# Side-chain replacements in a minibinder against RlpA

The target was the bacterial probable endolytic peptidoglycan transglycosylase RlpA.

Target sequence: MRFFVLALVVGLTGCRTTRGSGDGLGEGLASFYGKELHGRPTASGEPFDKEAFTAAHRTLPFGACVLVTVLASGATVEVRVNDRGPFVAGRIIDVSEAAARTLGFIDAGVARVRLRRCD

Starting binder sequence: DEEVREARDDVAGLLFQLQALAARKGDPEPLRRAEEAERRFEELVRNGGSAEEYRRFFRRVERLYERIARQ

In silico complex, binder last:
């Protein structure tokens, strides 16, 4: 048993924290960009493509891979950061229309999500 | 240089967000204001704006965004 009384402290903090916390980026609201923005330049200079799986994030480097999980359904998608924002309290990511469709929140317009870095 | 780039990137992202909001309103004036803000940003980029100038412009665009959002 690796997790004796002494190893229990290490096991609780080390193993679980490394597996879960090491790639966590928090929870908050997601929204999406509509097709009306297709072709417009993002902050990275890359044109927005409504069919690509991309996102805006306030601080992650452009090119970063993020797993977006809708808390209510567990639906998950990978997106690549190519833009900045959102700059609205409580909103932590805006995704492309294609990503929002796959995540199933087009009709609602917003969803509560958890973000993690991709493996 | 990095401070300038970061401030400029933030403005670019906020302007994209403003275009999204303006498009959802469906009225021509929010779209015209968003387009004017983009032209002013392009002038600032062309003139080699400082980080402080980009942050000041960011706050102006934030106020425009909030006003349109309340409509």
């Amino acid at each position: 048993m690796r997790f004796f009384v002494l190893a229990l402290v290490v096991g609780l903090t080390g193993c679980r924290t490394t597996r879960g916390s090491g790639d966590g980026l928090g929870e908050g609201l997601a929204s999406f960009y509509g097709k009306e923005l297709h072709g417009r330049p993002t902050a990275s200079g890359e044109p927005f493509d409504k069919e690509a799986f991309t996102a805006a994030h306030r601080t992650l480097p452009f090119g970063a891979c993020v797993l977006v999980t809708v808390l209510a359904s567990g639906a998950t998608v990978e997106v690549r950061v190519n833009d900045r924002g959102p700059f609205v309290a409580g909103r932590i990511i805006d995704v492309s229309e294609a990503a929002a469709r796959t995540l199933g929140f087009i009709d609602a317009g917003v969803a509560r999500v958890r973000l993690r870095r991709c493996d | 240089d990095e401070e300038v780039r970061e401030a400029r990137d933030d403005v670019a992202g906020l302007l994209f967000q403003l275009q999204a909001l303006a498009a959802r309103k469906g009225d021509p004036e929010p779209l015209r204001r968003a387009e004017e803000a983009e032209r002013r940003f392009e002038e600032l980029v062309r003139n080699g704006g400082s980080a402080e100038e980009y942050r000041r412009f960011f706050r102006r665009v934030e106020r425009l965004y909030e006003r349109i959002a309340r409509q």

Every structure and effect reported here came from a computer model's assessment of the interface, not from measurement.

## Helix 1 and its neighbor on helix 2

The first mutant of the binder, D9K+A12R, showed a large decrease in predicted affinity. On helix 1, D9 had rested against target F62 and A12 against target A43, but the mutant could not be placed reliably. Two long, positive side chains may have fitted this nonpolar patch poorly, although their effects were not separated.

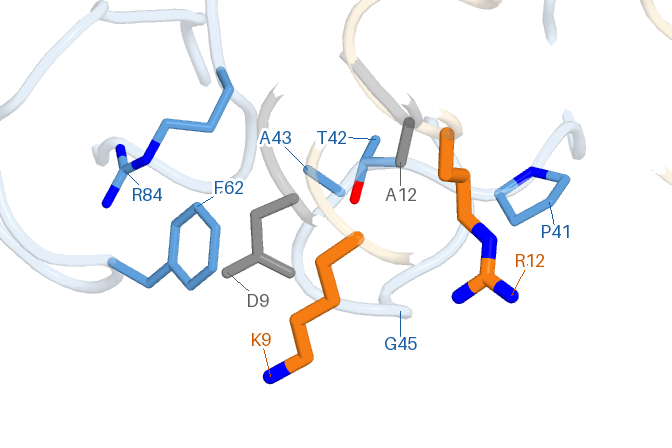
D9K+A12R near target A43 and F62, with old side chains in gray, new ones in orange and target residues in blue. Throughout, dashed lines are the polar contacts of just the one model drawn; some don't hold up in repeat predictions, and the text doesn't count them.

Predicted affinity also fell sharply with A23R+R24H+E38I. A23 had touched target E36, R24 had no steady partner, and E38 on helix 2 had formed a salt bridge with target R40. Losing that charge pair was one plausible cause, but the mutant gave no dependable complex to inspect.

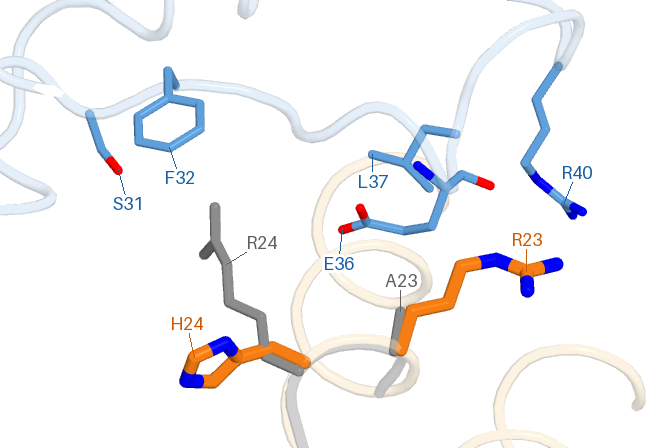
A23R+R24H, overlaid on the earlier design's pose, near target E36, L37 and R40.

Q17E alone greatly decreased predicted affinity. The glutamate kept the hydrogen bond that Q17 had made to the backbone of target F87 and added contact with target P86, but it lay close to target D94. Since the two side chains are nearly identical in shape, repulsion between negative charges was the likely explanation.

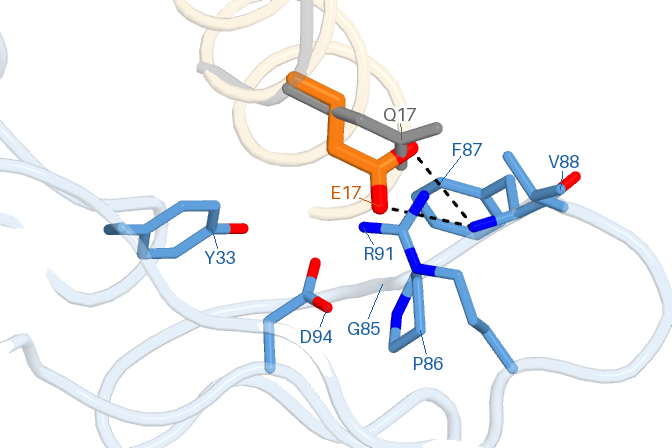
Q17E beside target P86, F87 and D94.

## Around target L37 to A43

Q19F increased predicted affinity, and this mutant replaced the starting sequence as the working design. Both side chains lay against target R40, while binder F16 lost its contact with target P41. An aromatic ring probably offered the arginine a broader surface than glutamine did, along with attraction to its positive charge.

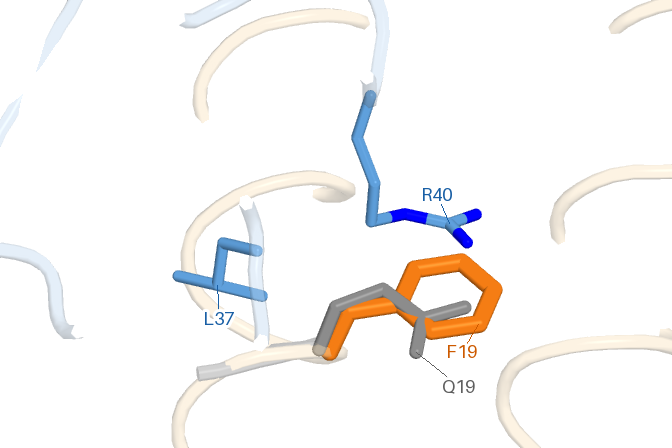
Q19F next to target L37 and R40.

Adding F16M+E42R raised predicted affinity again, and both replacements were kept. On helix 1, M16 retained the contacts of F16 with target Y33, L37 and R40 and exchanged target F48 for T42. Binder D9 gained contact with target A43, while binder Y65 lost contact with target V88. Flexible methionine may have fitted this site more easily than a rigid ring. Binder position 42 had no steady partner before or after, but neither replacement was isolated here.

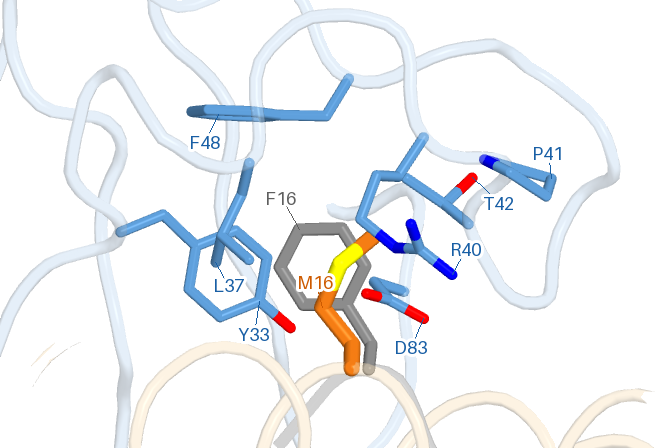
F16M among target Y33, L37, R40, T42 and F48.

A12Q+A20G+E62M brought a further increase in predicted affinity and became the working design. Where A12 had reached only target A43, Q12 lay along target P41, T42 and A43 and hydrogen-bonded to the P41 backbone. G20 only grazed target E36 and L37, whereas A20 had sat against L37. On helix 3, M62 made a nonpolar contact with target F87 that E62 had lacked, and Y65 again met target V88. Any of the three replacements could have contributed.

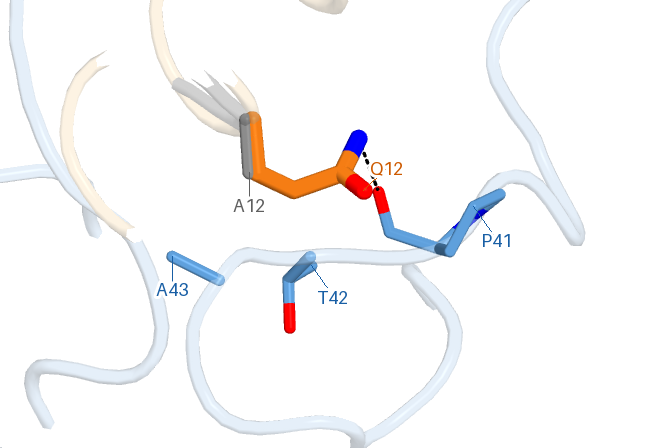
A12Q alongside target P41, T42 and A43.

## The middle of helix 1 and the target F87 loop

With Q12L+F19G+F58L, predicted affinity dropped far below that of the working design, and no reliable binding arrangement emerged. The leucine side chain could not reproduce the hydrogen bond from Q12 to target P41, and glycine removed the ring beside target R40. F58L also took away an aromatic partner of target F87 on helix 3. Which loss mattered most remained unresolved.

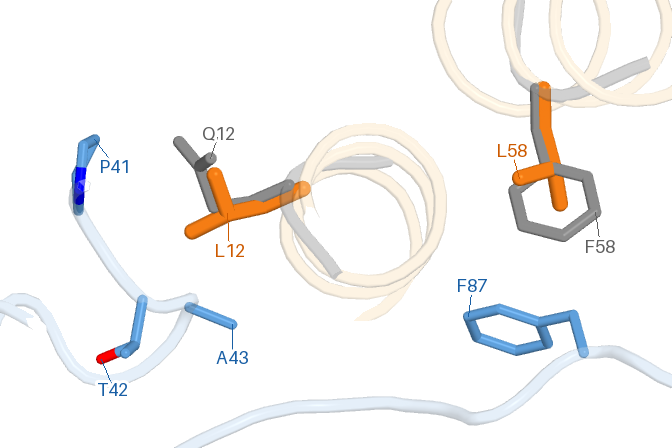
Q12L+F58L, superimposed on the earlier design's pose, with target P41, T42, A43 and F87.

G13V+L14T+G20Y caused a large decrease in predicted affinity. G13 had lightly touched target A43, D83, R84 and F87, L14 had leaned on target F87, and G20 had skimmed target E36 and L37. The mutant's placement was uncertain. Larger side chains at the glycine positions may have held the helix away from the target, and threonine may have covered F87 less well than leucine.

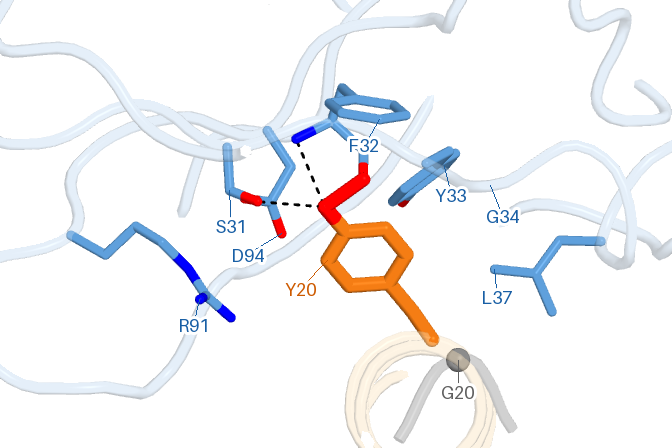
G20Y near target Y33, G34 and L37.

D10E left predicted affinity essentially unchanged and was not adopted. Aspartate and glutamate both lay against target F87, suggesting that this helix 1 position had room for an extra methylene group but gained nothing from it.

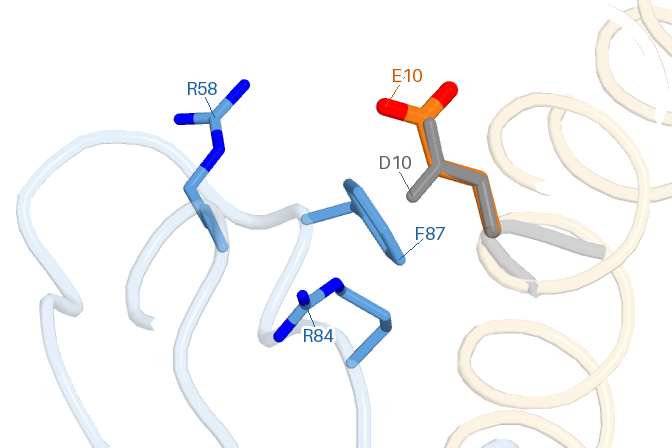
D10E with target R58, R84 and F87.

For G13N+G20K, predicted affinity decreased steeply. Both glycines had made only glancing contacts, G13 near target D83 and R84 and G20 near target L37, and the mutant yielded no trustworthy complex. Polar side chains thus fared like valine and tyrosine, consistent with a shortage of space. Because both mutants changed the two glycines together, the restriction could have applied to just one.

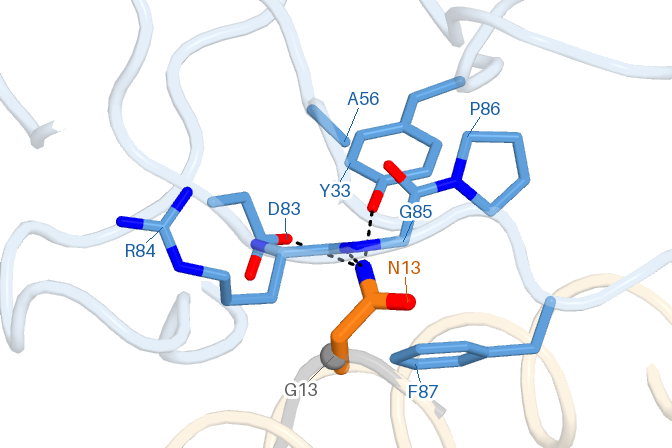
G13N near target D83, R84 and F87.

D10Q+M16N lowered predicted affinity. Q10 preserved the contact with target F87, and binder Q17 gained one with target P86. N16 traded methionine's packing against target Y33, L37, R40 and T42 for hydrogen bonds to target R40, D83 and the P41 backbone. Those bonds probably failed to repay the lost nonpolar contact and the cost of removing an amide from water, although a role for D10Q was not excluded.

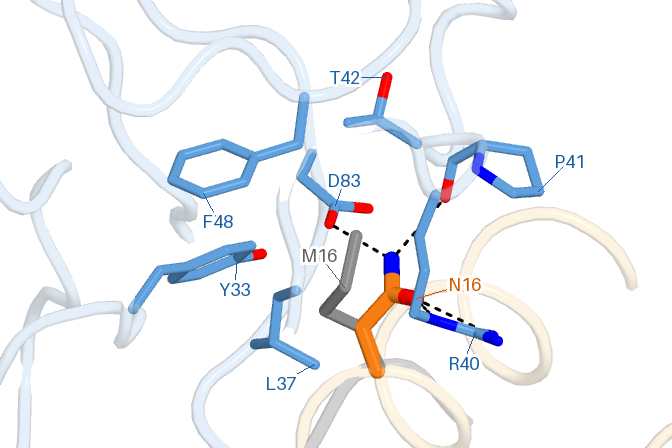
M16N surrounded by target Y33, L37, R40, P41 and D83.

A large decrease in predicted affinity followed Q17R+A23F. In place of glutamine's bond to the target F87 backbone, R17 formed salt bridges with target D83 and D94, hydrogen-bonded to target Y33 and the R84 backbone, and pressed against target Y33 and P86. F23 touched target L37 as well as E36. However, the binder shifted, separating its D9 from target A43 and its Q12 from packing with target P41 and T42. Accommodating the larger side chains may have cost more across the interface than their new contacts returned.

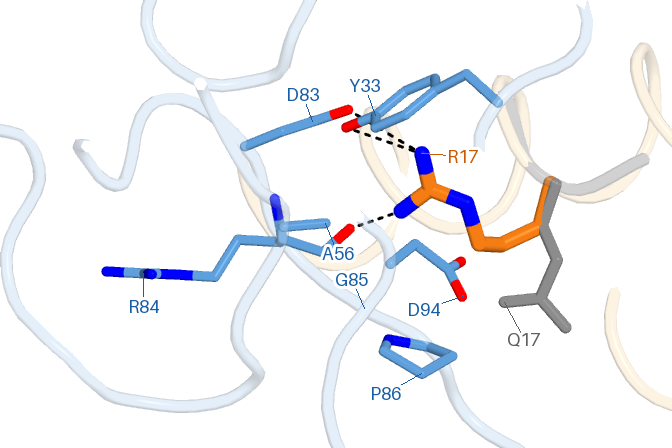
Q17R among target Y33, D83, R84, P86 and D94.

## The flanks at target V88, R40 and P41

R42E+Y65W made no appreciable difference to predicted affinity, so the working design stood. Binder position 42 lacked a steady contact with either charge, and tryptophan on helix 3 met target V88 as tyrosine had. This tolerance of E42 suggested, without proving, that the earlier gain from F16M+E42R owed more to methionine.

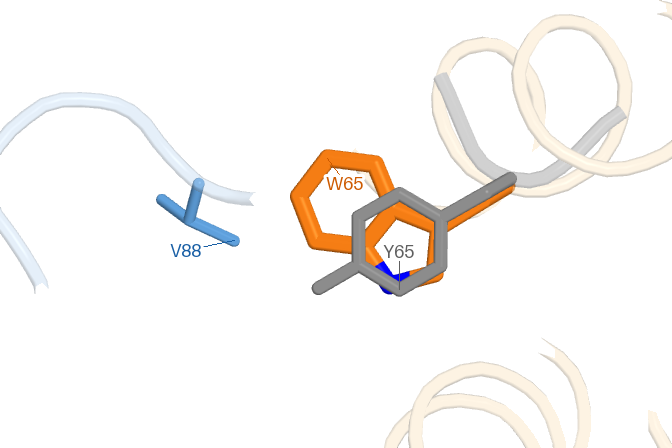
Y65W beside target V88.

Predicted affinity held about level with F19Y+Y65L, which was not carried forward. Y19 kept an aromatic ring against target R40 and also reached target L37, while L65 lost the contact with target V88. Either both replacements were neutral or their effects offset each other.

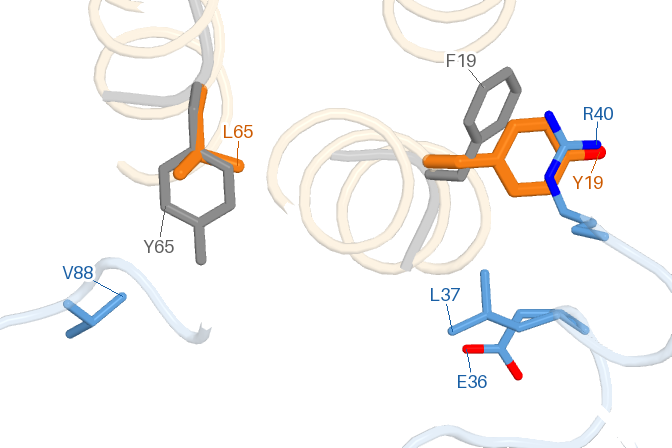
F19Y+Y65L with target L37, R40 and V88.

On its own, Y65D left predicted affinity about the same and was not retained. Aspartate made no lasting contact with the target, so the packing of Y65 against target V88 appeared dispensable.

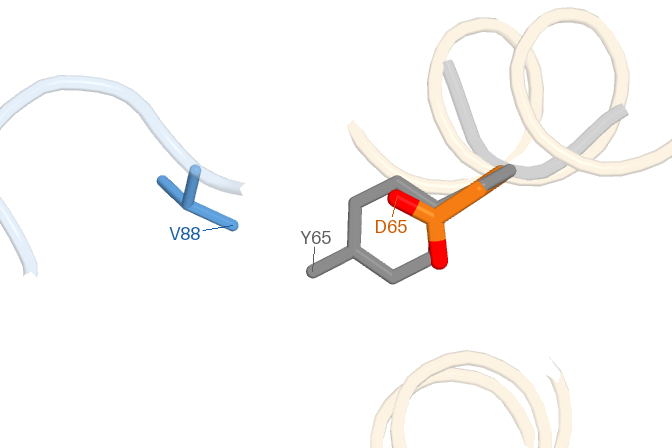
Y65D shown with target V88.

D27N+R42Y produced no clear change in predicted affinity, and the working design was kept. Binder loop position 27 had no steady partner in either form, and Y42 on helix 2 merely brushed target P41. Binder Q12 lost its hydrogen bond to the target P41 backbone, which suggested that this bond was not essential by itself.

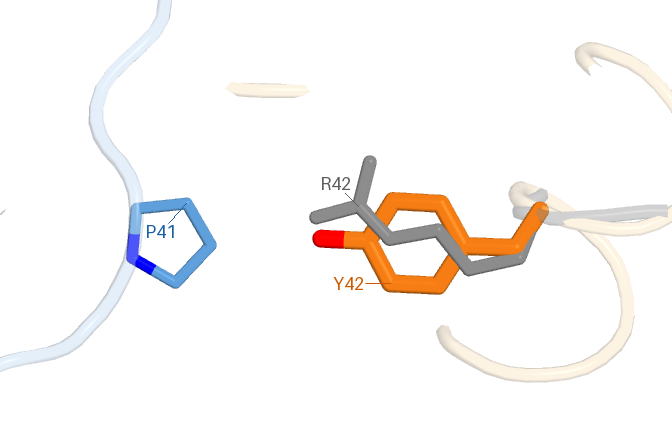
R42Y near target P41.

M16Y+F19E+F58V sharply decreased predicted affinity, and the binder could not be positioned with confidence. Tyrosine may have suited the methionine site beside target Y33 and L37 poorly, although phenylalanine had been accommodated there. Glutamate offered target R40 an opposite charge but no ring, and valine offered target F87 less surface than F58 had. The individual costs could not be distinguished.

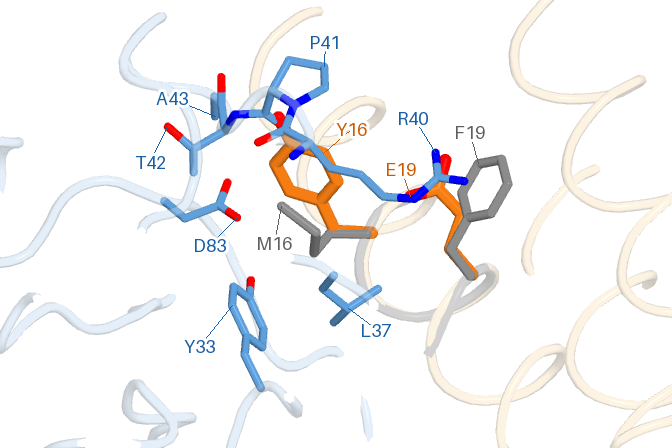
M16Y+F19E, laid onto the earlier design's pose, near target Y33, L37, R40 and T42.

## The interface as a whole

The best design overall carried A12Q+F16M+Q19F+A20G+E42R+E62M. Its predicted affinity was far higher than that of the starting binder, and its interface was modelled with confidence.

Final binder sequence: DEEVREARDDVQGLLMQLFGLAARKGDPEPLRRAEEAERRFRELVRNGGSAEEYRRFFRRVMRLYERIARQ

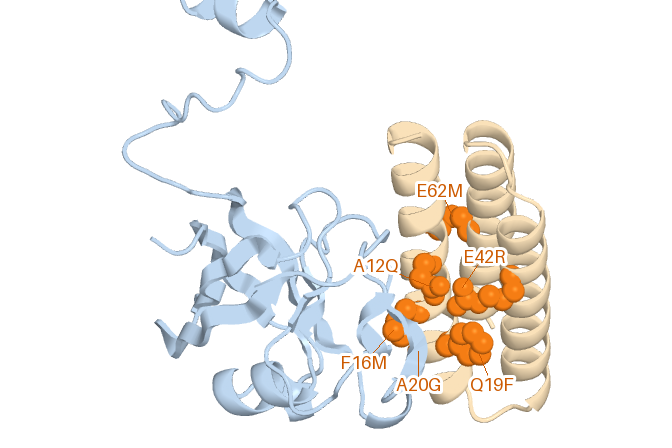
The final complex, with the target in pale blue, the binder in pale orange and side chains that differ from the start as orange spheres.

The predictions favored a binder whose first helix carried most of the interface. It presented flexible, nonpolar M16 to target Y33, L37, R40 and T42, an aromatic ring at position 19 to target R40, and neutral Q17 to the target F87 backbone. The evidence at binder positions 17 and 19 included single replacements and was the most direct. Combined replacements supported Q12 along target P41 to A43, glycines at binder positions 13 and 20, and a nonpolar group of binder L14, F58 and M62 around target F87. Binder D9 beside target F62 and binder E38 paired with target R40 were also retained, though never tested alone.

The predictions disfavored charge at binder position 17, particularly an acid near target D94. They also went against combinations that enlarged both glycines, put a short polar residue at position 16, placed positive charges at positions 9 and 12, or removed the rings at positions 19 and 58. Binder positions 27, 42 and 65 tolerated change, and position 10 accepted either acid. Overall, close nonpolar fit around the middle of helix 1 was favored over extra hydrogen bonds or salt bridges that came at the expense of existing packing.